Biochemist: What are the two sequences?

The target, a DUF951 domain-containing protein from Acholeplasmatales: MTKTIANYNLGDILEFKKLHPCGGKQWKVIRTGVDYKLECTTCKRVIIIPRIELAKKIKKIILQTEIPQ

The starting binder, a nanobody: EVQLQASGGGLVQAGGSLRLSCAASGRTSSIEVMAWFRQAPGKEREFVTAIALRRDLTSYTDSVKGRFTISRDNAKNTVYLEMNSLKPEDTAVYYCATPLAGTLVMLSKPSSYAYWGQGTQVTVSS

Here is the predicted structure of the unmutated complex.
Amino acid sequence: MTKTIANYNLGDILEFKKLHPCGGKQWKVIRTGVDYKLECTTCKRVIIIPRIELAKKIKKIILQTEIPQ
Amino acid sequence: EVQLQASGGGLVQAGGSLRLSCAASGRTSSIEVMAWFRQAPGKEREFVTAIALRRDLTSYTDSVKGRFTISRDNAKNTVYLEMNSLKPEDTAVYYCATPLAGTLVMLSKPSSYAYWGQGTQVTVSS
């Protein structure tokens, strides 16, 4: 049973369990929604992945926090 | 500035439960992430769990999944750690922490966190 699907924001860095073929494993969120658009921080390739599939691939989460103004 | 106060520790038998609290004061509107770490004597501080308040996201270290639950009370600026099915290896001083606003935060890394509460002792006897 699924309780909550995580909501990542633009600029968050997601580290996947598997390496990208370029040797990188960190992906920057560049679009949110029912599908996420992610950019590899090493080779700049872009993938689109459904929100539900994304949670299965993540090993580590790096969040960009904001300065309140 | 942010001040954090952890409380709720104690002595329990294996299989028991405790609820820890981390109350925040000061500039609490800047708090986006709250995490719990623990440290057993002679060991390094290790990640237990974190909650990302704006993202509706929780993360748990594998050894506590299914046993521990992190939650928040929106009205009180307080984050809780419900600990069930406690084991002797859960014995540690538990610390809550929050990062400096506007930083990249690796949830499981202590160095991502700028503000730390005083710890609360949890002791689980067999």

Structural biologist: Numbering is sequential along each chain, not by an antibody scheme. The target site combines strand residues G11 to I13 and K60 to Q64 with loop residues T2 to N7, N9 and T65 to P68. Every structure and effect here is computed, not measured. Each trial alters the template, the best design so far, beginning with a nanobody whose placement on the target is uncertain.

Biochemist: With E to G at position 32, G to I at 102 and L to T at 107, is binding tightened or loosened?

Structural biologist: Loosened, by the look of the prediction. CDR1 loses a charge, while CDR3 gains one greasy side chain and loses another. Neither design docks reliably, so contacts cannot explain it.

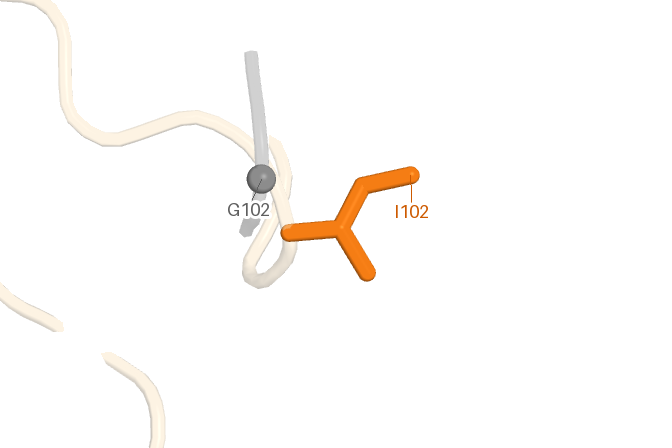
G to I at position 102, with no target residue near enough to draw; in the close-ups, old side chains are gray, new ones orange and target residues blue. In every panel, a dashed line is a polar contact in that particular model; the discussion ignores those that don't recur across predictions.

Biochemist: Do R to S at position 55 and V to T at 105 make it stickier?

Structural biologist: No, less sticky in the model. CDR2 loses a positive charge and CDR3 gains a hydroxyl, again with no trustworthy contacts to compare.

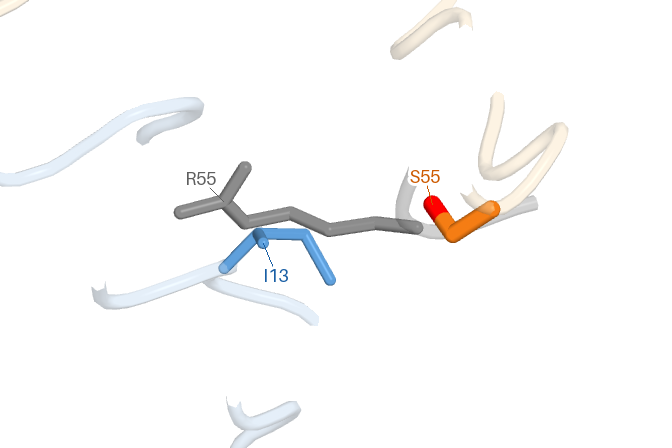
R to S at position 55, overlaid, with target I13.

Biochemist: How does the variant with A to L at position 52 and D to E at 56 compare?

Structural biologist: It is predicted to bind more weakly. Both CDR2 side chains grow, but the binder's placement stays unresolved, and so does the cause.

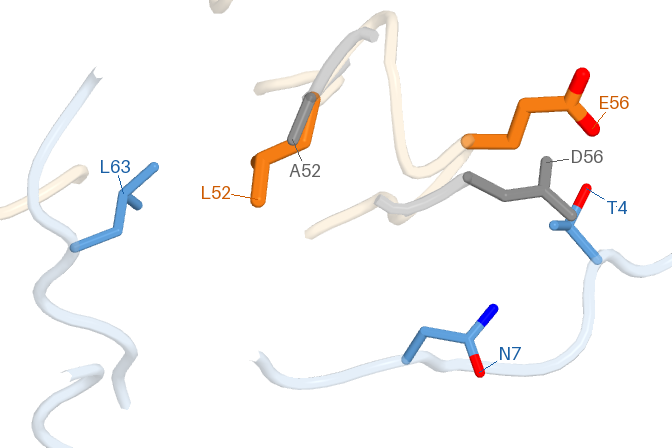
A to L at position 52 and D to E at 56, with target T4, N7 and L63.

Biochemist: Does L to R at position 100 cost us anything?

Structural biologist: No, it gains predicted binding and becomes the template. The binder now settles into a definite position. R100, in CDR3, only grazes target T65, which hardly explains the gain; it may help indirectly, by shaping the loop.

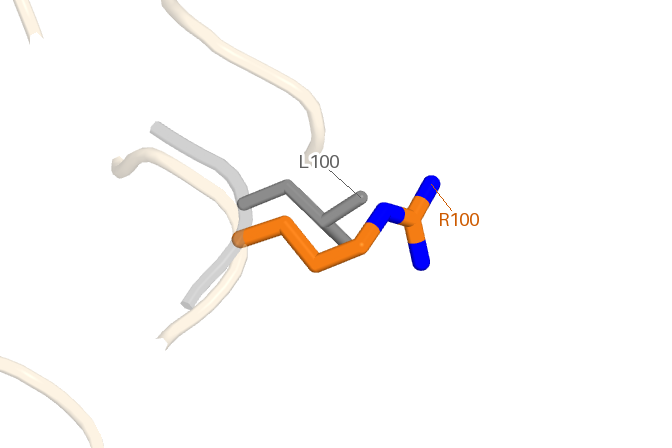
L to R at position 100, with no target residue near enough to draw.

Biochemist: If it carried S to A at position 29 and E to L at 32, would binding strengthen?

Structural biologist: No, the model has it weakening greatly. In CDR1, S29 brushes target P68, while E32 rests on target T65 and hydrogen-bonds to the backbone of E66. Leucine cannot make that bond, a possible reason the variant has no clear placement.

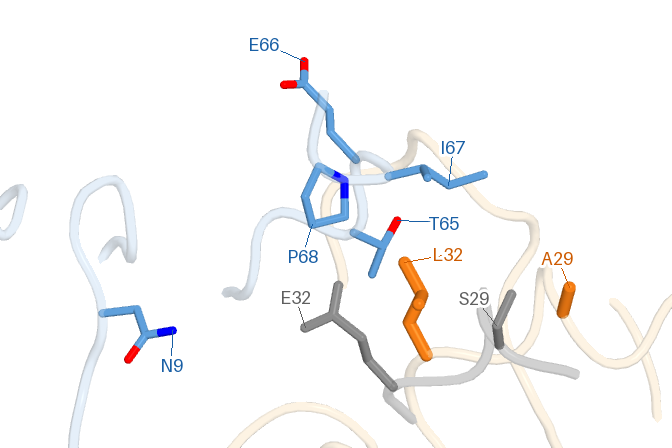
S to A at position 29 and E to L at 32, with target T65, E66 and P68.

Biochemist: Does V to Y at position 33 tighten or loosen binding?

Structural biologist: It loosens predicted binding sharply. V33 in CDR1 lightly touches target L63 and T65, whereas the tyrosine variant fails to dock convincingly. There may be no room for a ring.

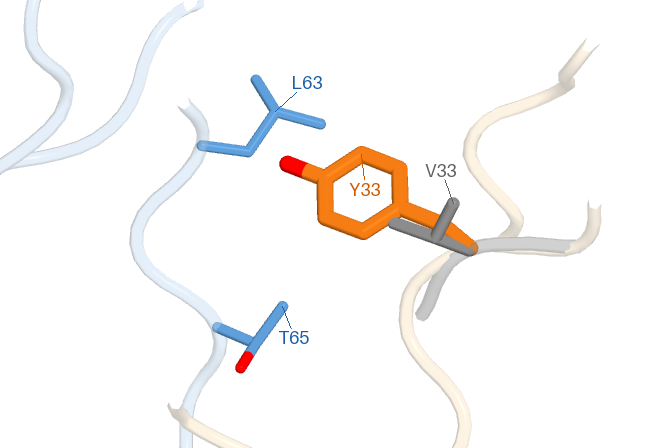
V to Y at position 33, overlaid, with target L63 and T65.

Biochemist: Is it stickier with V to I at position 33 and G to Y at 102?

Structural biologist: No, far less sticky in the prediction, and its placement is lost. The backbone of G102 hydrogen-bonds to target Q64 and T65, an approach a side chain might obstruct. The larger residue at 33 could equally be responsible.

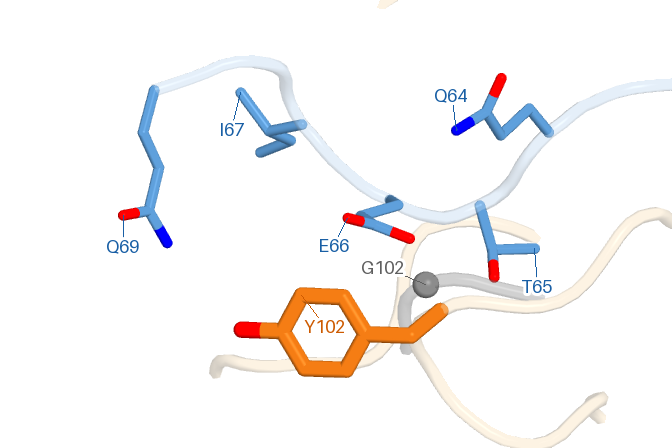
G to Y at position 102, with target Q64, T65 and E66.

Biochemist: Describe how the variant with V to Y at position 105 binds.

Structural biologist: Much more weakly than the template, the model says. V105 pairs backbone to backbone with target L63, as neighboring strands do. Tyrosine has the same backbone atoms, yet no dependable complex forms, so its bulk may prevent the pairing.

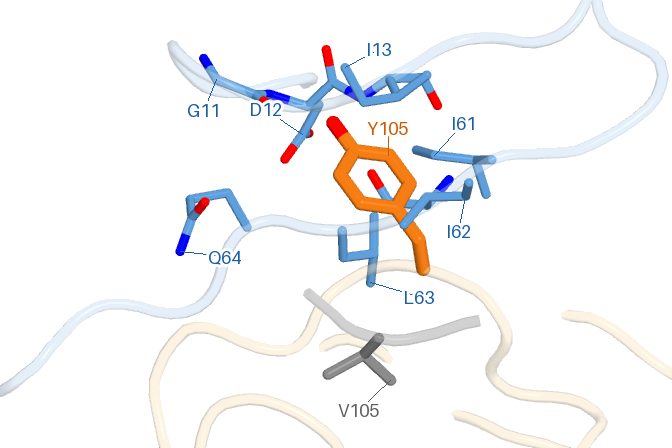
V to Y at position 105, overlaid, with target I62, L63 and Q64.

Biochemist: Is there a cost to S to V at position 29 with G to H at 102?

Structural biologist: Yes, predicted binding drops. The light touch of S29 on target P68 and the bonds from G102 to target Q64 and T65 can no longer be traced. Crowding at 102 is plausible, but the mutations cannot be separated.

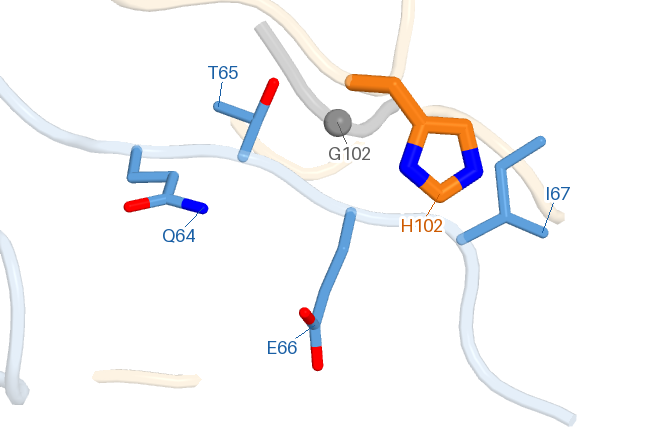
G to H at position 102, with target Q64, T65 and E66.

Biochemist: Would L to G at position 57 strengthen binding?

Structural biologist: No, it is expected to weaken greatly. L57 in CDR2 lies against target A6, I61 and L63. Glycine offers nothing to cover them and makes the loop floppier, and either could explain why the docking becomes uncertain.

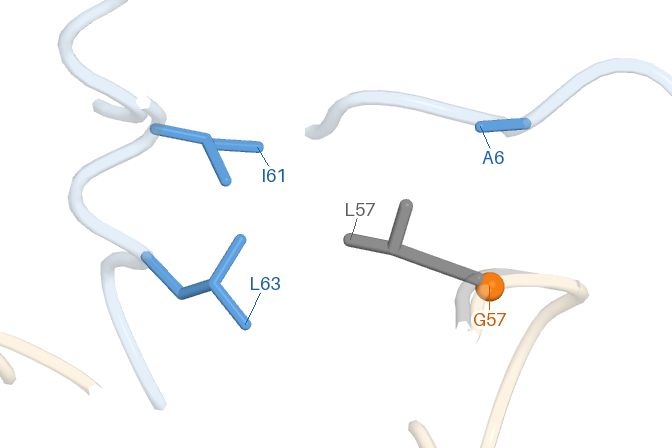
L to G at position 57, overlaid, with target A6, I61 and L63.

Biochemist: With E to N at position 32, is binding tighter or looser?

Structural biologist: Much looser, as modelled. Asparagine is shorter and neutral, and the variant has no secure position. It can still form hydrogen bonds, so the template's contacts with target T65 and E66 do not fully explain the drop.

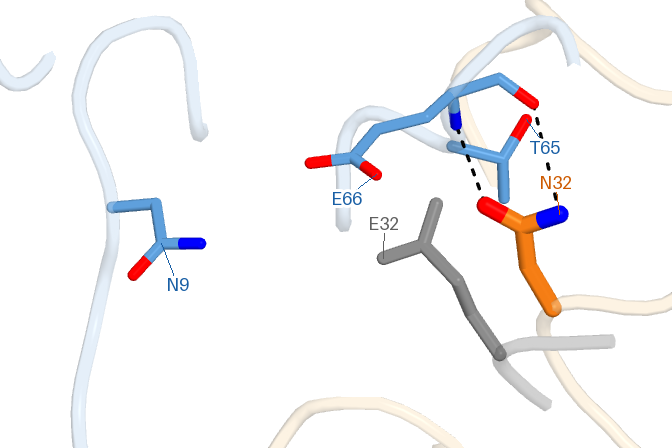
E to N at position 32, with target N9, T65 and E66.

Biochemist: Do R to G at position 54, D to L at 56 and V to T at 105 add stickiness?

Structural biologist: No, the predicted complex is far less sticky and poorly defined. R54 skims target N7 and E66, D56 leans on target T4 and hydrogen-bonds to N7, and V105 pairs with target L63. Leucine cannot supply the bond to N7, though any of the mutations could matter.

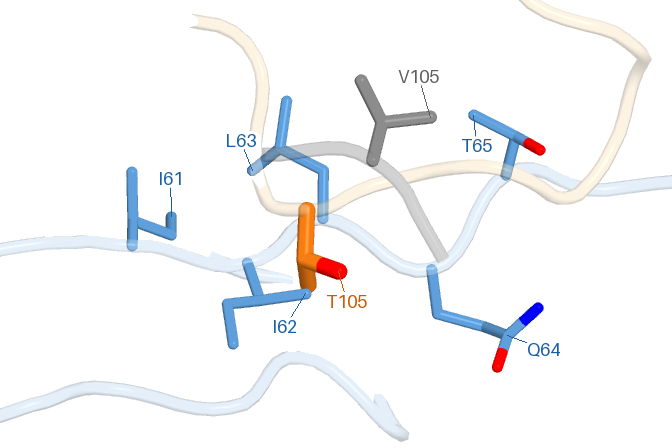
V to T at position 105, overlaid, with target I62, L63 and Q64.

Biochemist: How does it bind with S to N at position 29, R to L at 55 and L to V at 104?

Structural biologist: Far more weakly by prediction, with no settled placement. R55 forms a salt bridge with target D12, hydrogen-bonds to the backbones of N7 and Q64, and lies along N7, N9 and L63. Losing its charge is my main suspect. However, L104, which covers target I62 and Q64, also shrinks, and position 29 changes too.

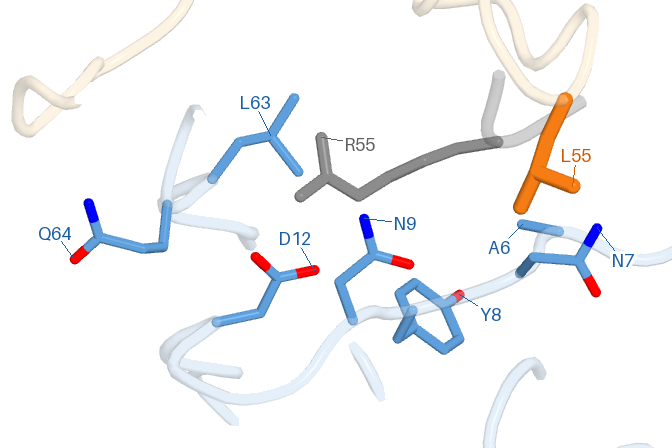
R to L at position 55, overlaid, with target N7, N9, D12, L63 and Q64.

Biochemist: Do we pay anything for V to L at position 33?

Structural biologist: Yes, a large loss of predicted binding, and the docking becomes unreliable. Valine's slight contact with target L63 and T65 seems too little to account for that. Since tyrosine behaves similarly, I infer that this position needs to stay compact, perhaps to support the binder's loops.

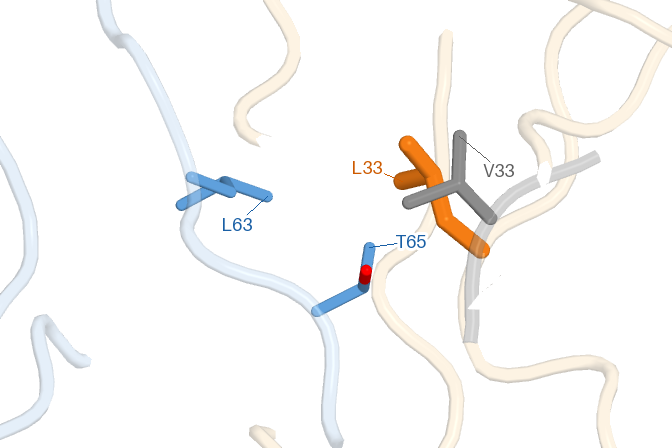
V to L at position 33, with target L63 and T65.

Biochemist: Would binding get stronger with L to I at position 104?

Structural biologist: No, it would weaken, according to the model. Leucine fits against target I62 and Q64, while the isoleucine variant has no clear placement. The two are equal in size but branch differently, so shape probably matters here.

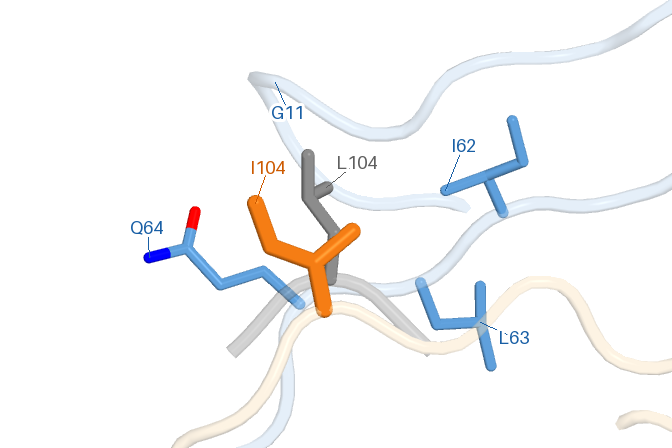
L to I at position 104, with target G11, I62, L63 and Q64.

Biochemist: Do G to R at position 102 and T to D at 103 tighten or loosen it?

Structural biologist: They loosen the computed binding greatly. Both template residues hydrogen-bond through their backbones, G102 to target Q64 and T65, and T103 to T65. The variant shows no reliable interface, perhaps because such close contact leaves little room for added bulk or charge.

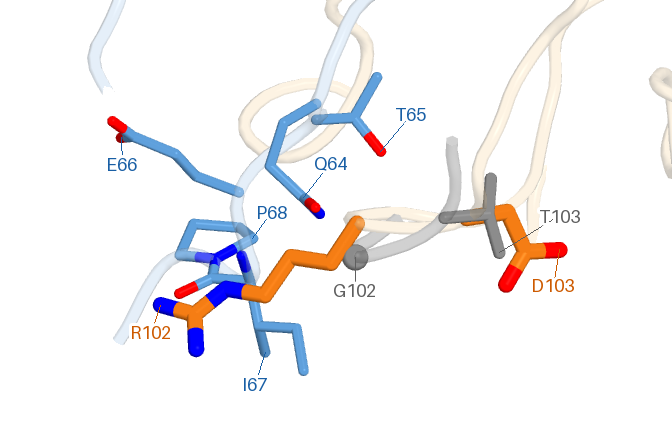
G to R at position 102 and T to D at 103, overlaid, with target Q64, T65 and E66.

Biochemist: Do S to F at position 29, E to N at 32 and M to D at 106 make it stickier?

Structural biologist: Yes, far stickier in the prediction, and this becomes the template. F29 rests on target P68, which serine only brushed; aromatic rings often stack well on proline. N32 keeps glutamate's contacts with target T65 and E66. In CDR3, M106 lay against target K60 and I62, whereas D106 stays on K60 and adds a salt bridge to it.

Elsewhere, L104 reaches target I13 and V105 meets target T65, while R55 and D56 give up their contacts with target N7. Since the mutation at 32 is predicted to be very harmful alone, the gain likely depends on F29, D106 or both.

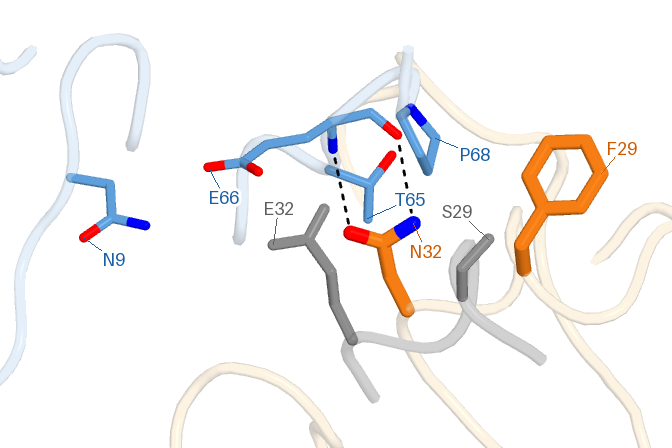
S to F at position 29 and E to N at 32, with target T65, E66 and P68.

Biochemist: How does the variant with L to S at position 57 and G to S at 102 compare?

Structural biologist: It is predicted to bind much more weakly and has no firm placement. L57 now only grazes target T4 and I5, while G102 still bonds to target Q64 and T65. Even serine may be too large at 102, though shortening residue 57 could also contribute.

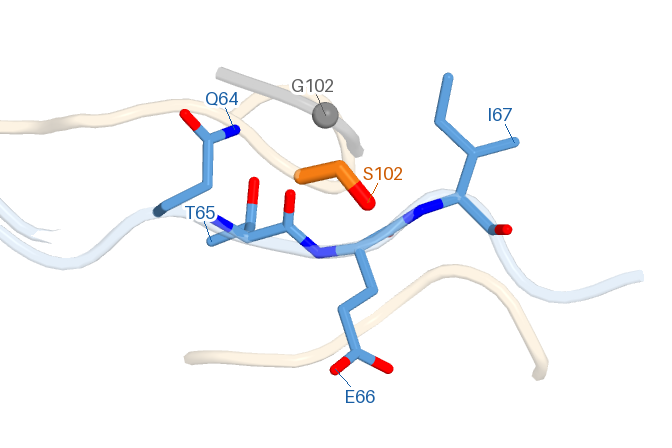
G to S at position 102, overlaid, with target Q64, T65 and E66.

Biochemist: Do L to E at position 57 and S to D at 108 cost any binding?

Structural biologist: No, they gain predicted binding and are kept. Where leucine made glancing contact, E57 lies against target I5 and N7, hydrogen-bonding to the backbones of A6 and N7 and to the N7 side chain. A carboxylate suits a loop's exposed amides. S108 in CDR3 had no lasting contact, but D108 forms a salt bridge with target K60. Either mutation could drive the gain.

Meanwhile, R54 settles against target E66, R55 and T58 bond to the backbones of target N7 and K3 respectively, and V105 leaves target T65.

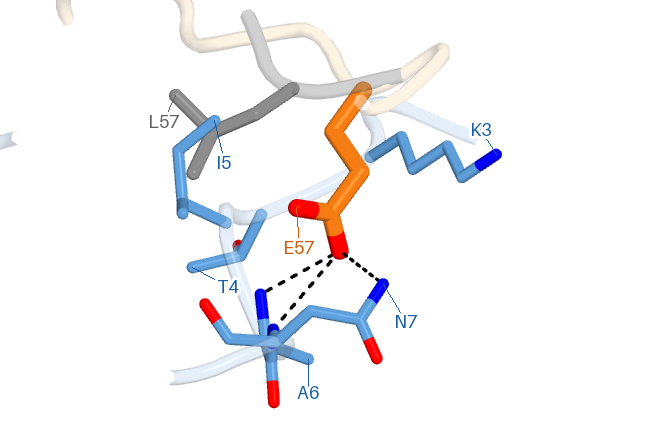
L to E at position 57, with target I5, A6 and N7.

Biochemist: Which design is best overall?

Structural biologist: That last one, carrying F29, N32, E57, R100, D106 and D108. It is predicted to bind far better than the start, although its interface is modelled with only moderate confidence.

Its sequence: EVQLQASGGGLVQAGGSLRLSCAASGRTFSINVMAWFRQAPGKEREFVTAIALRRDETSYTDSVKGRFTISRDNAKNTVYLEMNSLKPEDTAVYYCATPRAGTLVDLDKPSSYAYWGQGTQVTVSS

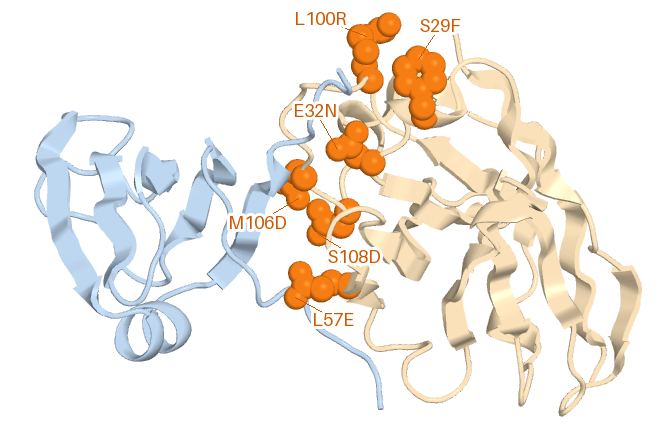
The whole final complex, with the target pale blue, the binder pale orange and side chains that differ from the start as orange spheres.

Biochemist: So what does this target want from a binder?

Structural biologist: The predictions favor a CDR3 that runs backbone-first along target L63 to T65, using G102, T103 and V105. Leucines supply the nonpolar contact, L104 on target I13, I62 and Q64, and L107 on target I5 and L63. Acids at 106 and 108 meet target K60, although the binder's K109 leaves a like charge nearby. Arginine is favored at 100, for unclear reasons.

In CDR2, they favor arginines at 54 and 55, facing target E66 and D12 respectively, and glutamate at 57 for the loop around target N7. In CDR1, they favor an aromatic at 29 over target P68 and a hydrogen-bonding side chain at 32 for the E66 backbone, with asparagine helping or tolerated only alongside F29 and D106.

They argue against enlarging V33, putting tyrosine at 105, swapping L104 for isoleucine or stripping residue 57 to glycine. Replacing G102 also looks unwise, though it is only ever changed together with other mutations.